Side-chain replacements in a nanobody designed against an allophanate hydrolase-related protein

The target is an allophanate hydrolase-related protein from Pseudomonadota, possibly a single domain of it: MVGAHLSDMPLNGQLTERGAVLPGSTLTSAACHLYALPGTVPPKPGLLRTGEGTPIAVELWEMPVAHYGSFVALIPPPLGIGTLELVNGRHVQGFLCEAWATQGAADITSLGGWRAFMRLRNQQNANT

The starting binder is a nanobody of 112 residues: EVQLVESGGGLVQAGGSLRLSCVASGIDLSSDMGAWYRQPPGNERDWVATIADDITAYADSVKGRFTVSRDNAKNTLYLQMNSLEPEDTATYYCWDLENAIWGQGTLVTVSS

A model of the two together, with the target as the first chain:
Amino acid sequence: MVGAHLSDMPLNGQLTERGAVLPGSTLTSAACHLYALPGTVPPKPGLLRTGEGTPIAVELWEMPVAHYGSFVALIPPPLGIGTLELVNGRHVQGFLCEAWATQGAADITSLGGWRAFMRLRNQQNANT
Amino acid sequence: EVQLVESGGGLVQAGGSLRLSCVASGIDLSSDMGAWYRQPPGNERDWVATIADDITAYADSVKGRFTVSRDNAKNTLYLQMNSLEPEDTATYYCWDLENAIWGQGTLVTVSS
């Protein structure tokens, strides 16, 4: 299975223990919005395929099909597996959020990735 | 401190060209995701172009006319803008994702 997740997600152990390899980083097509989902500290990232937006930074992974089910079972609501289009037109599996979860969430699409959001959040905390 | 400084904006006739520069200090751009955005007068900031390693992407409105590039030796991000149209009038900003920092912007005005 080939998939993608947002950069700086703390998934490396879960991927590695299932025999995943991490071929590198890339971008989604400019057809996604990114949200900071409320309800936890820190907030969760929510990626939604909207048909317009900016490229979002993601990391690729390759996992044996035999281990994929147990990986998917770890995904909490409102996240799930859906289809992402990459900037080169390739389709991969990735973490998408359910549309209802974006109600009232901060739209952070213009930052281009989760890493930038977390840096800004950490800078604000350091200044308070 | 970390800083991005845009330059190269100005007044240009429709059909003309400009090259914008974004010089970084305090950080190294060489492996970062860099982007150009623009803010037309009275409007929100819109995505223009992105460069990550060897990957480039462009908004449909500028595809084929604009080229984003990076010179790692000069720690500088570029936007080559050709075949400029009045609709390209905006303040142009560079963005570095890894450090979450914007430049101050450079104004581009395209007259008809």

Both chains are numbered sequentially, without an antibody numbering scheme. The target's site comprises a strand surface (Ser25, Thr26, Leu27, Ala57), neighbouring loops (including Pro55, Val87 and Gly112), and helical residues between Thr109 and Gln123. The nanobody initially meets the strands and loops with Met33 of CDR1, Ile55 of CDR2 and framework Trp47. Framework Tyr37 and the CDR3 residues Trp95, Leu97, Glu98 and Ala100 face the helical part.

All structures, and the effects inferred for each replacement, are computed rather than measured. Each round modifies the working design, the best so far. Replaced residues are always the binder's, and the residues they contact are the target's.

1. Thr56→Tyr in CDR2 is paired with Leu97→Pro in CDR3. Thr56 only grazes Val87, whereas Leu97 rests against Gly112, Arg115 and Ala116. Compared with the working design, the variant is predicted to bind worse and is set aside. Tyr56 remains peripheral and Pro97 merely brushes Leu111 and Ala116. Binder Trp95 and Ala100 lose Ala116, although Glu98 gains a salt bridge to Arg119. Looser CDR3 packing is a plausible cause, but the two replacements are not separated.

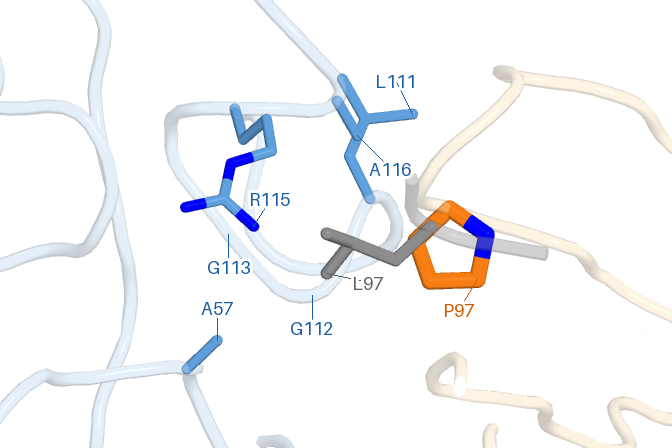
Leu97→Pro near target Leu111, Arg115 and Ala116, with the old side chain gray, the new one orange and target residues blue. Only one of the repeated predictions is pictured each time, with dashes for its possible hydrogen bonds; the description keeps to bonds found in a majority of the models.

2. Leu97→Ser alone puts a small polar group in place of the leucine covering Gly112, Arg115 and Ala116. The change decreases predicted affinity and is dropped. Serine makes only marginal contact with Leu111 and Ala116, and seems to offer nothing in return for the lost packing.

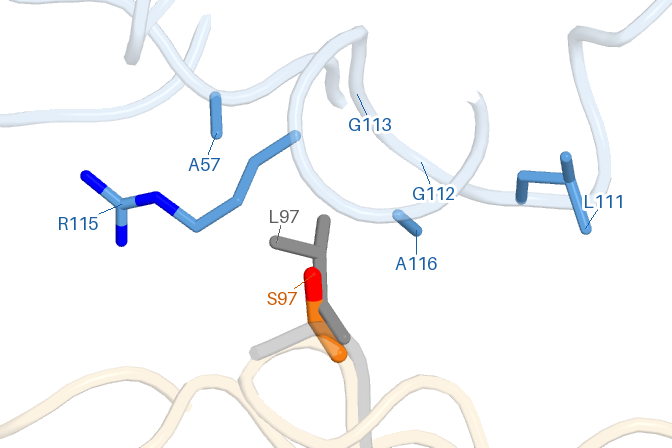
Leu97→Ser beside target Gly112, Arg115 and Ala116.

3. Ala52→Pro in CDR2 accompanies Ala100→Val in CDR3. Ala52 lightly touches Leu27, and Ala100 lies against Ala116, Arg119 and Leu120. The prediction is much reduced binding, and neither is kept. No reliable docked arrangement emerges, so contacts cannot explain the result. Proline might distort its loop, or branched valine might crowd the helix.

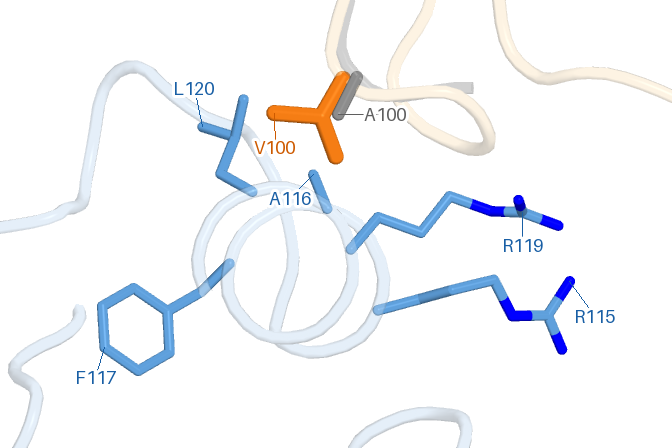
Ala100→Val, with the variant superimposed on the earlier design's pose, near target Ala116, Arg119 and Leu120.

4. Ile55→Glu exchanges a hydrophobic CDR2 residue lying against Thr26 and Val87 for an acidic one. Binding is expected to improve, and the variant becomes the working design. Glu55 hydrogen-bonds to Thr26 while still packing against Val87. Glutamate probably suits this mixed surface because it carries a polar tip on a nonpolar stem.

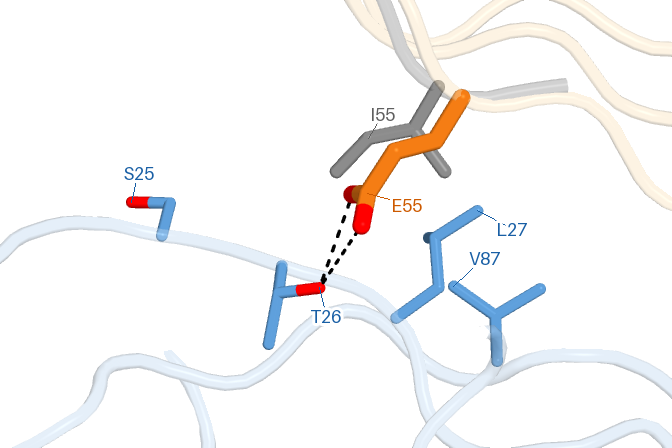
Ile55→Glu beside target Thr26 and Val87.

5. Glu98→Leu removes a CDR3 carboxylate that lies against Arg115 and forms a salt bridge with it. The modelled affinity is severely compromised, so Glu98 stays. Leucine still touches Arg115, and its backbone hydrogen-bonds to Arg119, while binder Met33 loses Gly112. These contacts apparently cannot substitute for the charge pair.

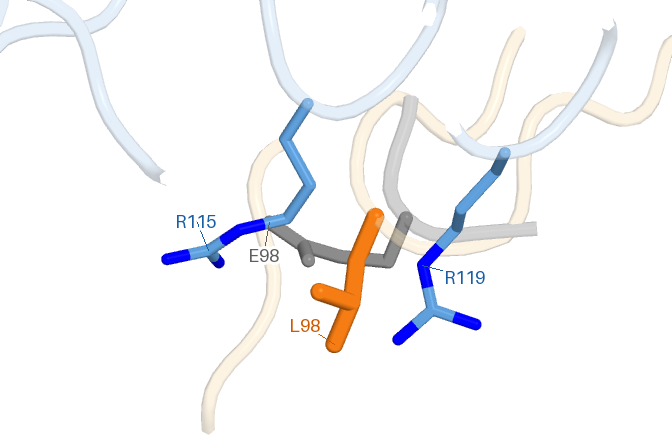
Leu in place of Glu98, beside target Arg115 and Arg119.

6. Ala52→Leu enlarges a side chain whose only partner is Leu27. Set against the working design, the variant is predicted to bind better and is adopted. Leu52 extends across Ser25, Thr26 and Leu27, probably burying strand surface that alanine is too short to cover.

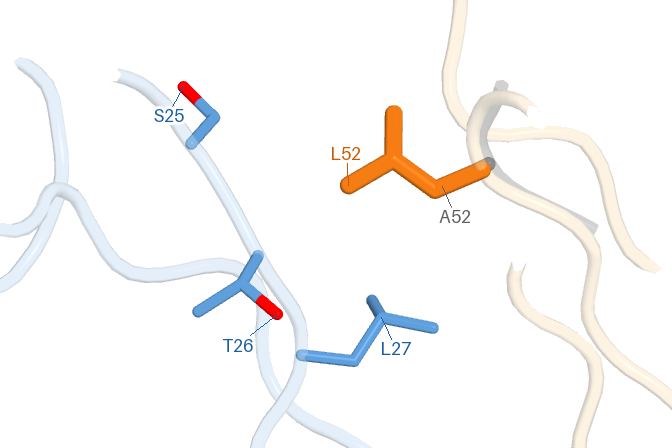
Ala52→Leu beside target Ser25, Thr26 and Leu27.

7. Ser31→Gly alters a CDR1 residue with no persistent target contact. The change leaves computed affinity essentially unaltered and is not retained. Glycine makes no lasting contact either, consistent with a position outside the interface.

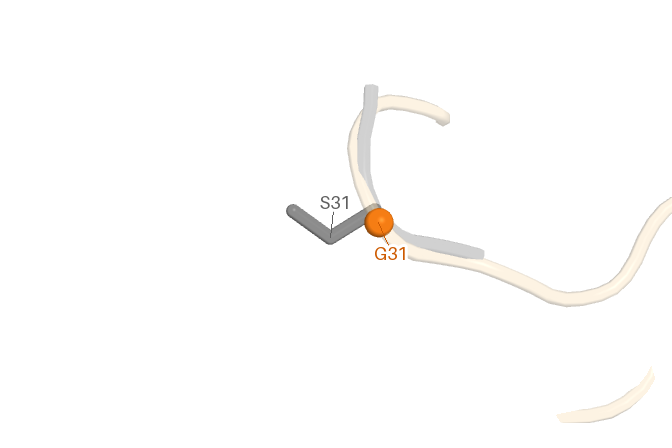
Ser31→Gly, with no target residue near enough to be drawn.

8. Trp95→Met replaces a CDR3 ring that packs against Leu111 and Ala116 and hydrogen-bonds to the Leu111 backbone. Predicted binding falls sharply, and tryptophan remains. Methionine keeps only the Leu111 packing. Binder Leu97 gains Leu111, but Leu52 loses Ser25 and Ala100 loses Arg119. The indole's breadth and its NH donor probably both help seat the nanobody.

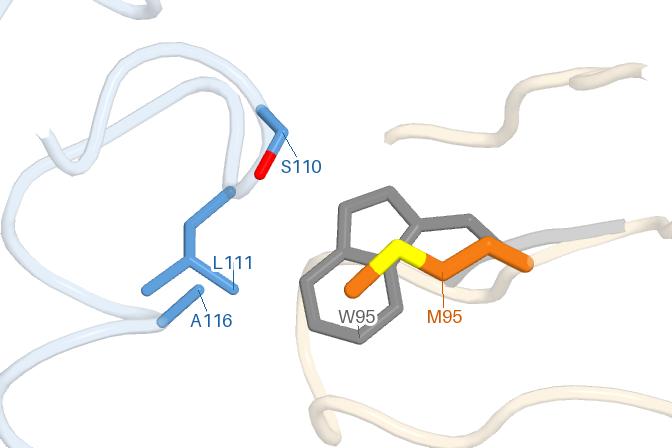
Trp95→Met near target Ser110, Leu111 and Ala116.

9. Asp28→Thr and Met33→Tyr both lie in CDR1. Asp28 has no stable partner, while Met33 contacts Leu27 and Gly112. Binding is predicted to improve, and both enter the working design. Tyr33 keeps those contacts, adds Ala57 and hydrogen-bonds to the Pro55 backbone, and binder Leu97 regains its packing against Arg115. Thr28 stays clear of the target. Tyrosine's ring and hydroxyl offer a plausible explanation, although neither replacement is tested alone.

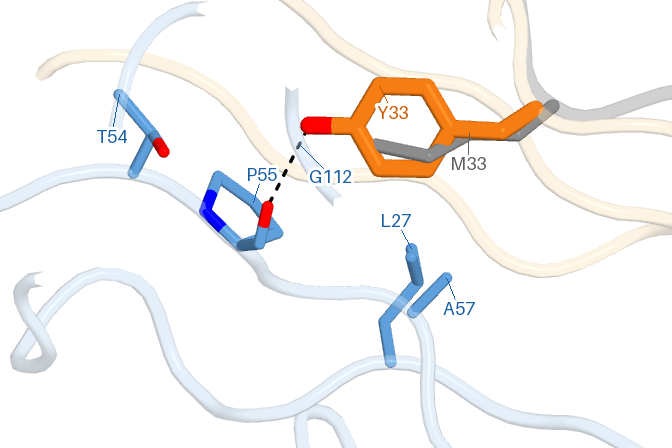
Met33→Tyr among target Leu27, Pro55, Ala57 and Gly112.

10. Glu55→Asp shortens the residue that meets Thr26 and Val87, and Leu97→Glu places an acid over Gly112, Arg115 and Ala116. Together they roughly conserve modelled affinity, and the working design stands. Asp55 preserves both interactions. Glu97 keeps leucine's contacts and adds Gly113, a salt bridge to Arg115 and hydrogen bonds to the backbone of Arg115 and Ala116. Binder Ala57 also meets Pro55. The cost of stripping water from a carboxylate may offset these gains, or the two replacements may cancel.

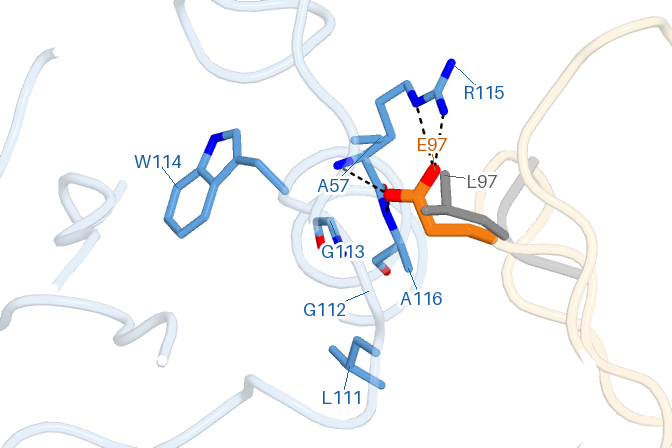
Leu97→Glu beside target Gly112, Gly113, Arg115 and Ala116.

11. Leu97→Asp introduces a shorter acid, by itself, where leucine meets Gly112, Arg115 and Ala116. Its predicted binding is about equivalent to that of the working design, which keeps leucine. Asp97 touches only Arg115, forming a salt bridge. Binder Tyr33 loses Leu27, Gly112 and its Pro55 hydrogen bond, while Glu55 packs against Thr26 and Ala57 against Pro55. Charge pairing may compensate for lost packing in a way that serine cannot.

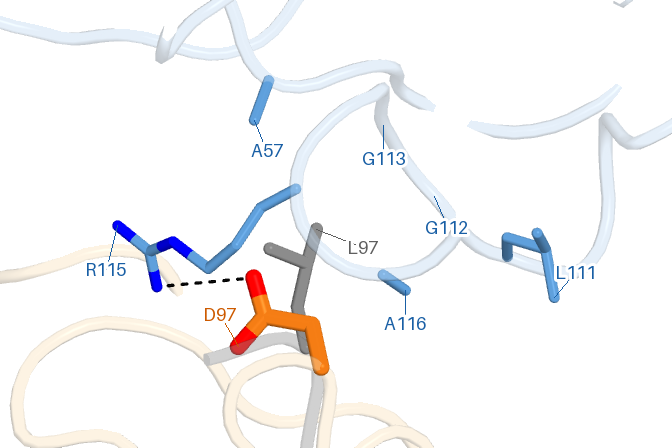
Leu97→Asp near target Gly112, Arg115 and Ala116.

12. Thr50→Ser removes a methyl group from a CDR2 residue nestled against Leu27 and Pro55. This lowers expected affinity and is discarded. Serine scarcely reaches either partner, suggesting that the methyl fills a small hydrophobic gap between them.

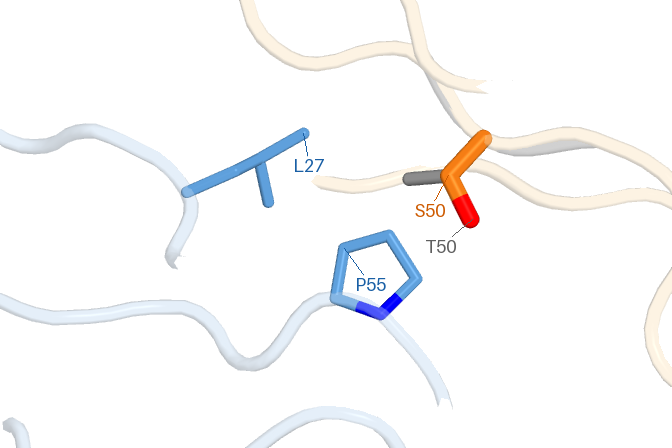
Thr50→Ser beside target Leu27 and Pro55.

13. Asp53→Gly removes a CDR2 side chain that has no regular target partner. The prediction shows little effect on binding, and Asp53 stays. Glycine also remains out of contact. Binder Leu97 loses its packing against Arg115, apparently at little cost.

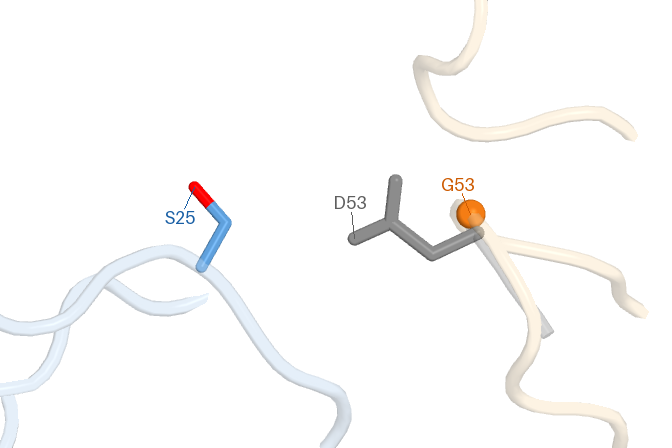
Asp53→Gly near target Ser25.

14. Asn99→Ser shortens a CDR3 residue that skims Arg119 and Gln123. Binding is expected to persist largely unchanged, and the replacement is not carried forward. Serine keeps only a faint contact with Arg119, so this edge position seems to contribute little.

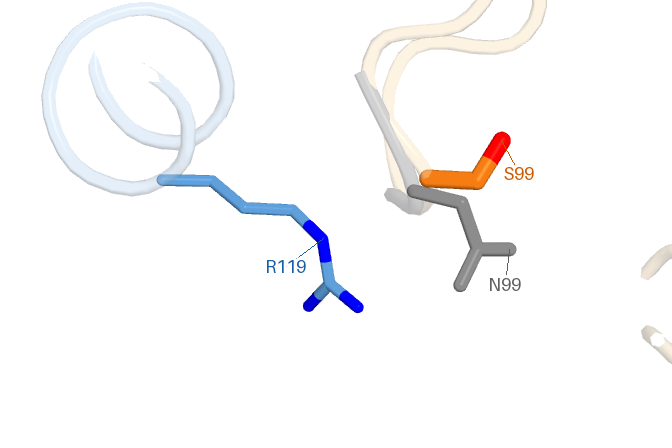
Asn99→Ser near target Arg119.

15. Leu97→Thr substitutes a short, branched residue for the leucine spanning Gly112, Arg115 and Ala116. Computed affinity is compromised, and leucine is retained. Threonine contacts Ala116 alone. Like serine, it appears to surrender packing without supplying a charge to pair with Arg115.

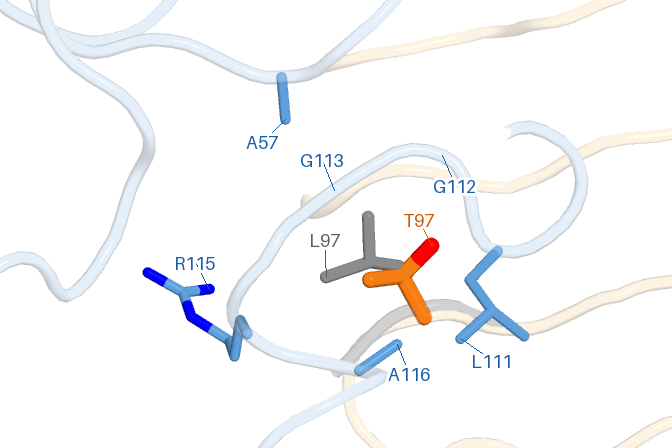
Leu97→Thr beside target Gly112, Arg115 and Ala116.

16. Tyr33→Arg is combined with Glu98→Met. Tyr33 contacts Leu27, Ala57, Gly112 and the Pro55 backbone, and Glu98 pairs with Arg115. The variant is predicted to bind far worse than the working design and is rejected. Arg33 just grazes Ser25 and Ala57, Met98 touches Arg115 without a salt bridge, and binder Leu97 loses Arg115. The result agrees with round 5, but either replacement may contribute.

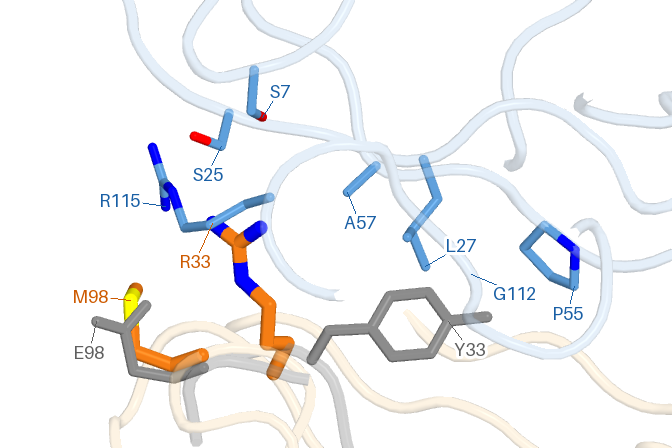
Tyr33→Arg and Glu98→Met with target Ser25, Leu27, Ala57 and Arg115.

17. Tyr33→Lys and Thr50→Gly alter two residues that share Leu27 and Pro55 as partners, with Tyr33 also reaching Ala57 and Gly112. The pair greatly decreases predicted affinity and is not kept. The model gives no dependable placement, leaving no contacts to interpret. A charge on this largely nonpolar patch and the loss of threonine's packing could each be responsible.

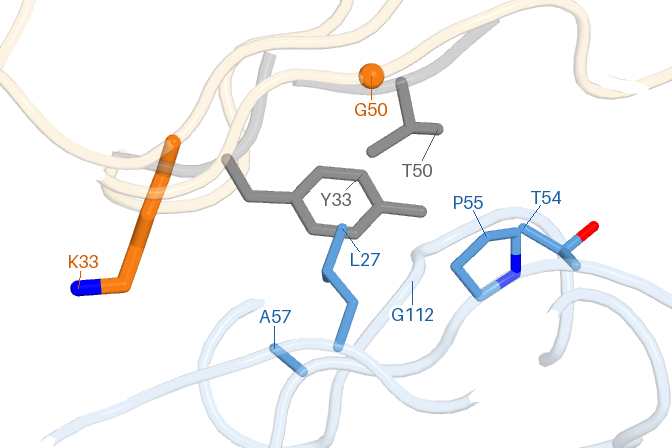
Tyr33→Lys and Thr50→Gly near target Leu27, Pro55 and Ala57.

18. Thr56→Ile changes the residue at the fringe of Val87, and Leu97→Phe brings a ring to Gly112, Arg115 and Ala116. Predicted binding is strongly reduced, and both are dropped. Ile56 remains marginal, while Phe97 keeps leucine's partners and adds Gly113. The contacts do not explain the decline. The rigid ring may fit poorly, but an effect of Ile56 is not excluded.

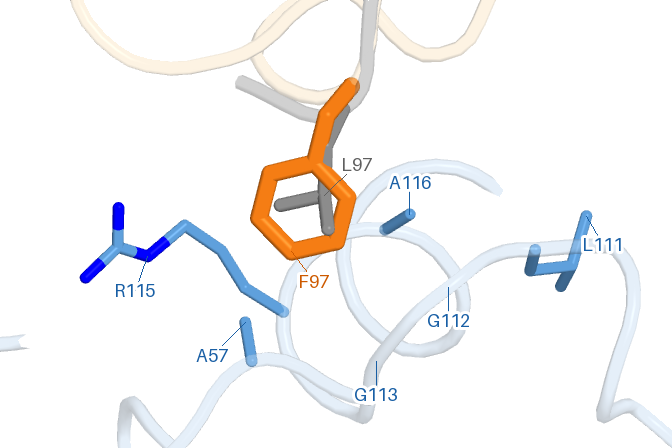
Leu97→Phe beside target Gly112, Gly113, Arg115 and Ala116.

19. Trp95→Val removes the indole that contacts Ala116 and both packs against and hydrogen-bonds to Leu111. Binding is expected to deteriorate markedly, and the working design is unchanged. Valine makes no sustained contact. Binder Tyr37 loses its packing on Ser110, Leu97 loses Gly112, Tyr33 moves its hydrogen bond from the Pro55 backbone to that of Gly112, and Glu55 gains packing on Thr26. As with methionine, the scattered changes suggest that tryptophan positions the wider interface.

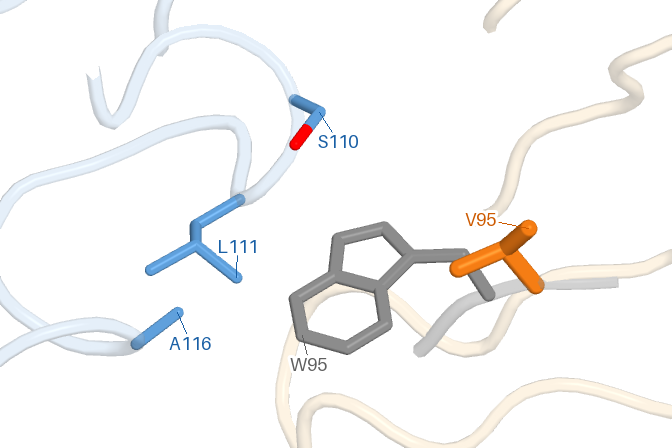
Trp95→Val near target Ser110, Leu111 and Ala116.

The best design overall is that of round 9, carrying Asp28→Thr, Met33→Tyr, Ala52→Leu and Ile55→Glu. Its interface is modelled with confidence, and it is predicted to bind far better than the starting nanobody.

Its sequence is: EVQLVESGGGLVQAGGSLRLSCVASGITLSSDYGAWYRQPPGNERDWVATILDDETAYADSVKGRFTVSRDNAKNTLYLQMNSLEPEDTATYYCWDLENAIWGQGTLVTVSS

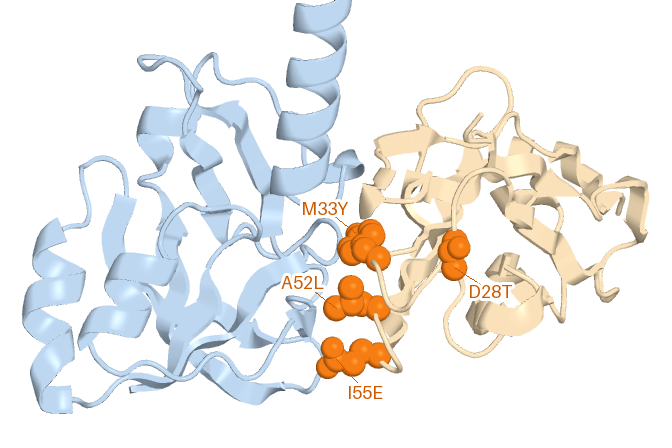
The final complex, with the target pale blue, the binder pale orange and side chains that differ from the start as orange spheres.

On the target's helical side, the predictions favor tryptophan at binder position 95, against Leu111 and Ala116, and glutamate at 98, paired with Arg115. Position 97 suits leucine, and tolerates an acid that pairs with Arg115. Ala100 packs against the helix, while framework Tyr37 and Trp47 hold Ser110 and the Pro55 loop, although none of these three is varied alone.

On the strand side, the predictions favor hydrophobic coverage of Leu27 with well-placed hydrogen bonds: threonine at binder position 50, leucine at 52, an acid at 55 facing Thr26, and probably tyrosine at 33. Positions 31, 53 and 99 appear to matter little. They disfavor shrinking Trp95 or Thr50, making position 98 hydrophobic, and placing small neutral residues at 97. On the weaker evidence of paired replacements, positive charge at 33, proline at 52 or 97, and phenylalanine at 97 are also best avoided.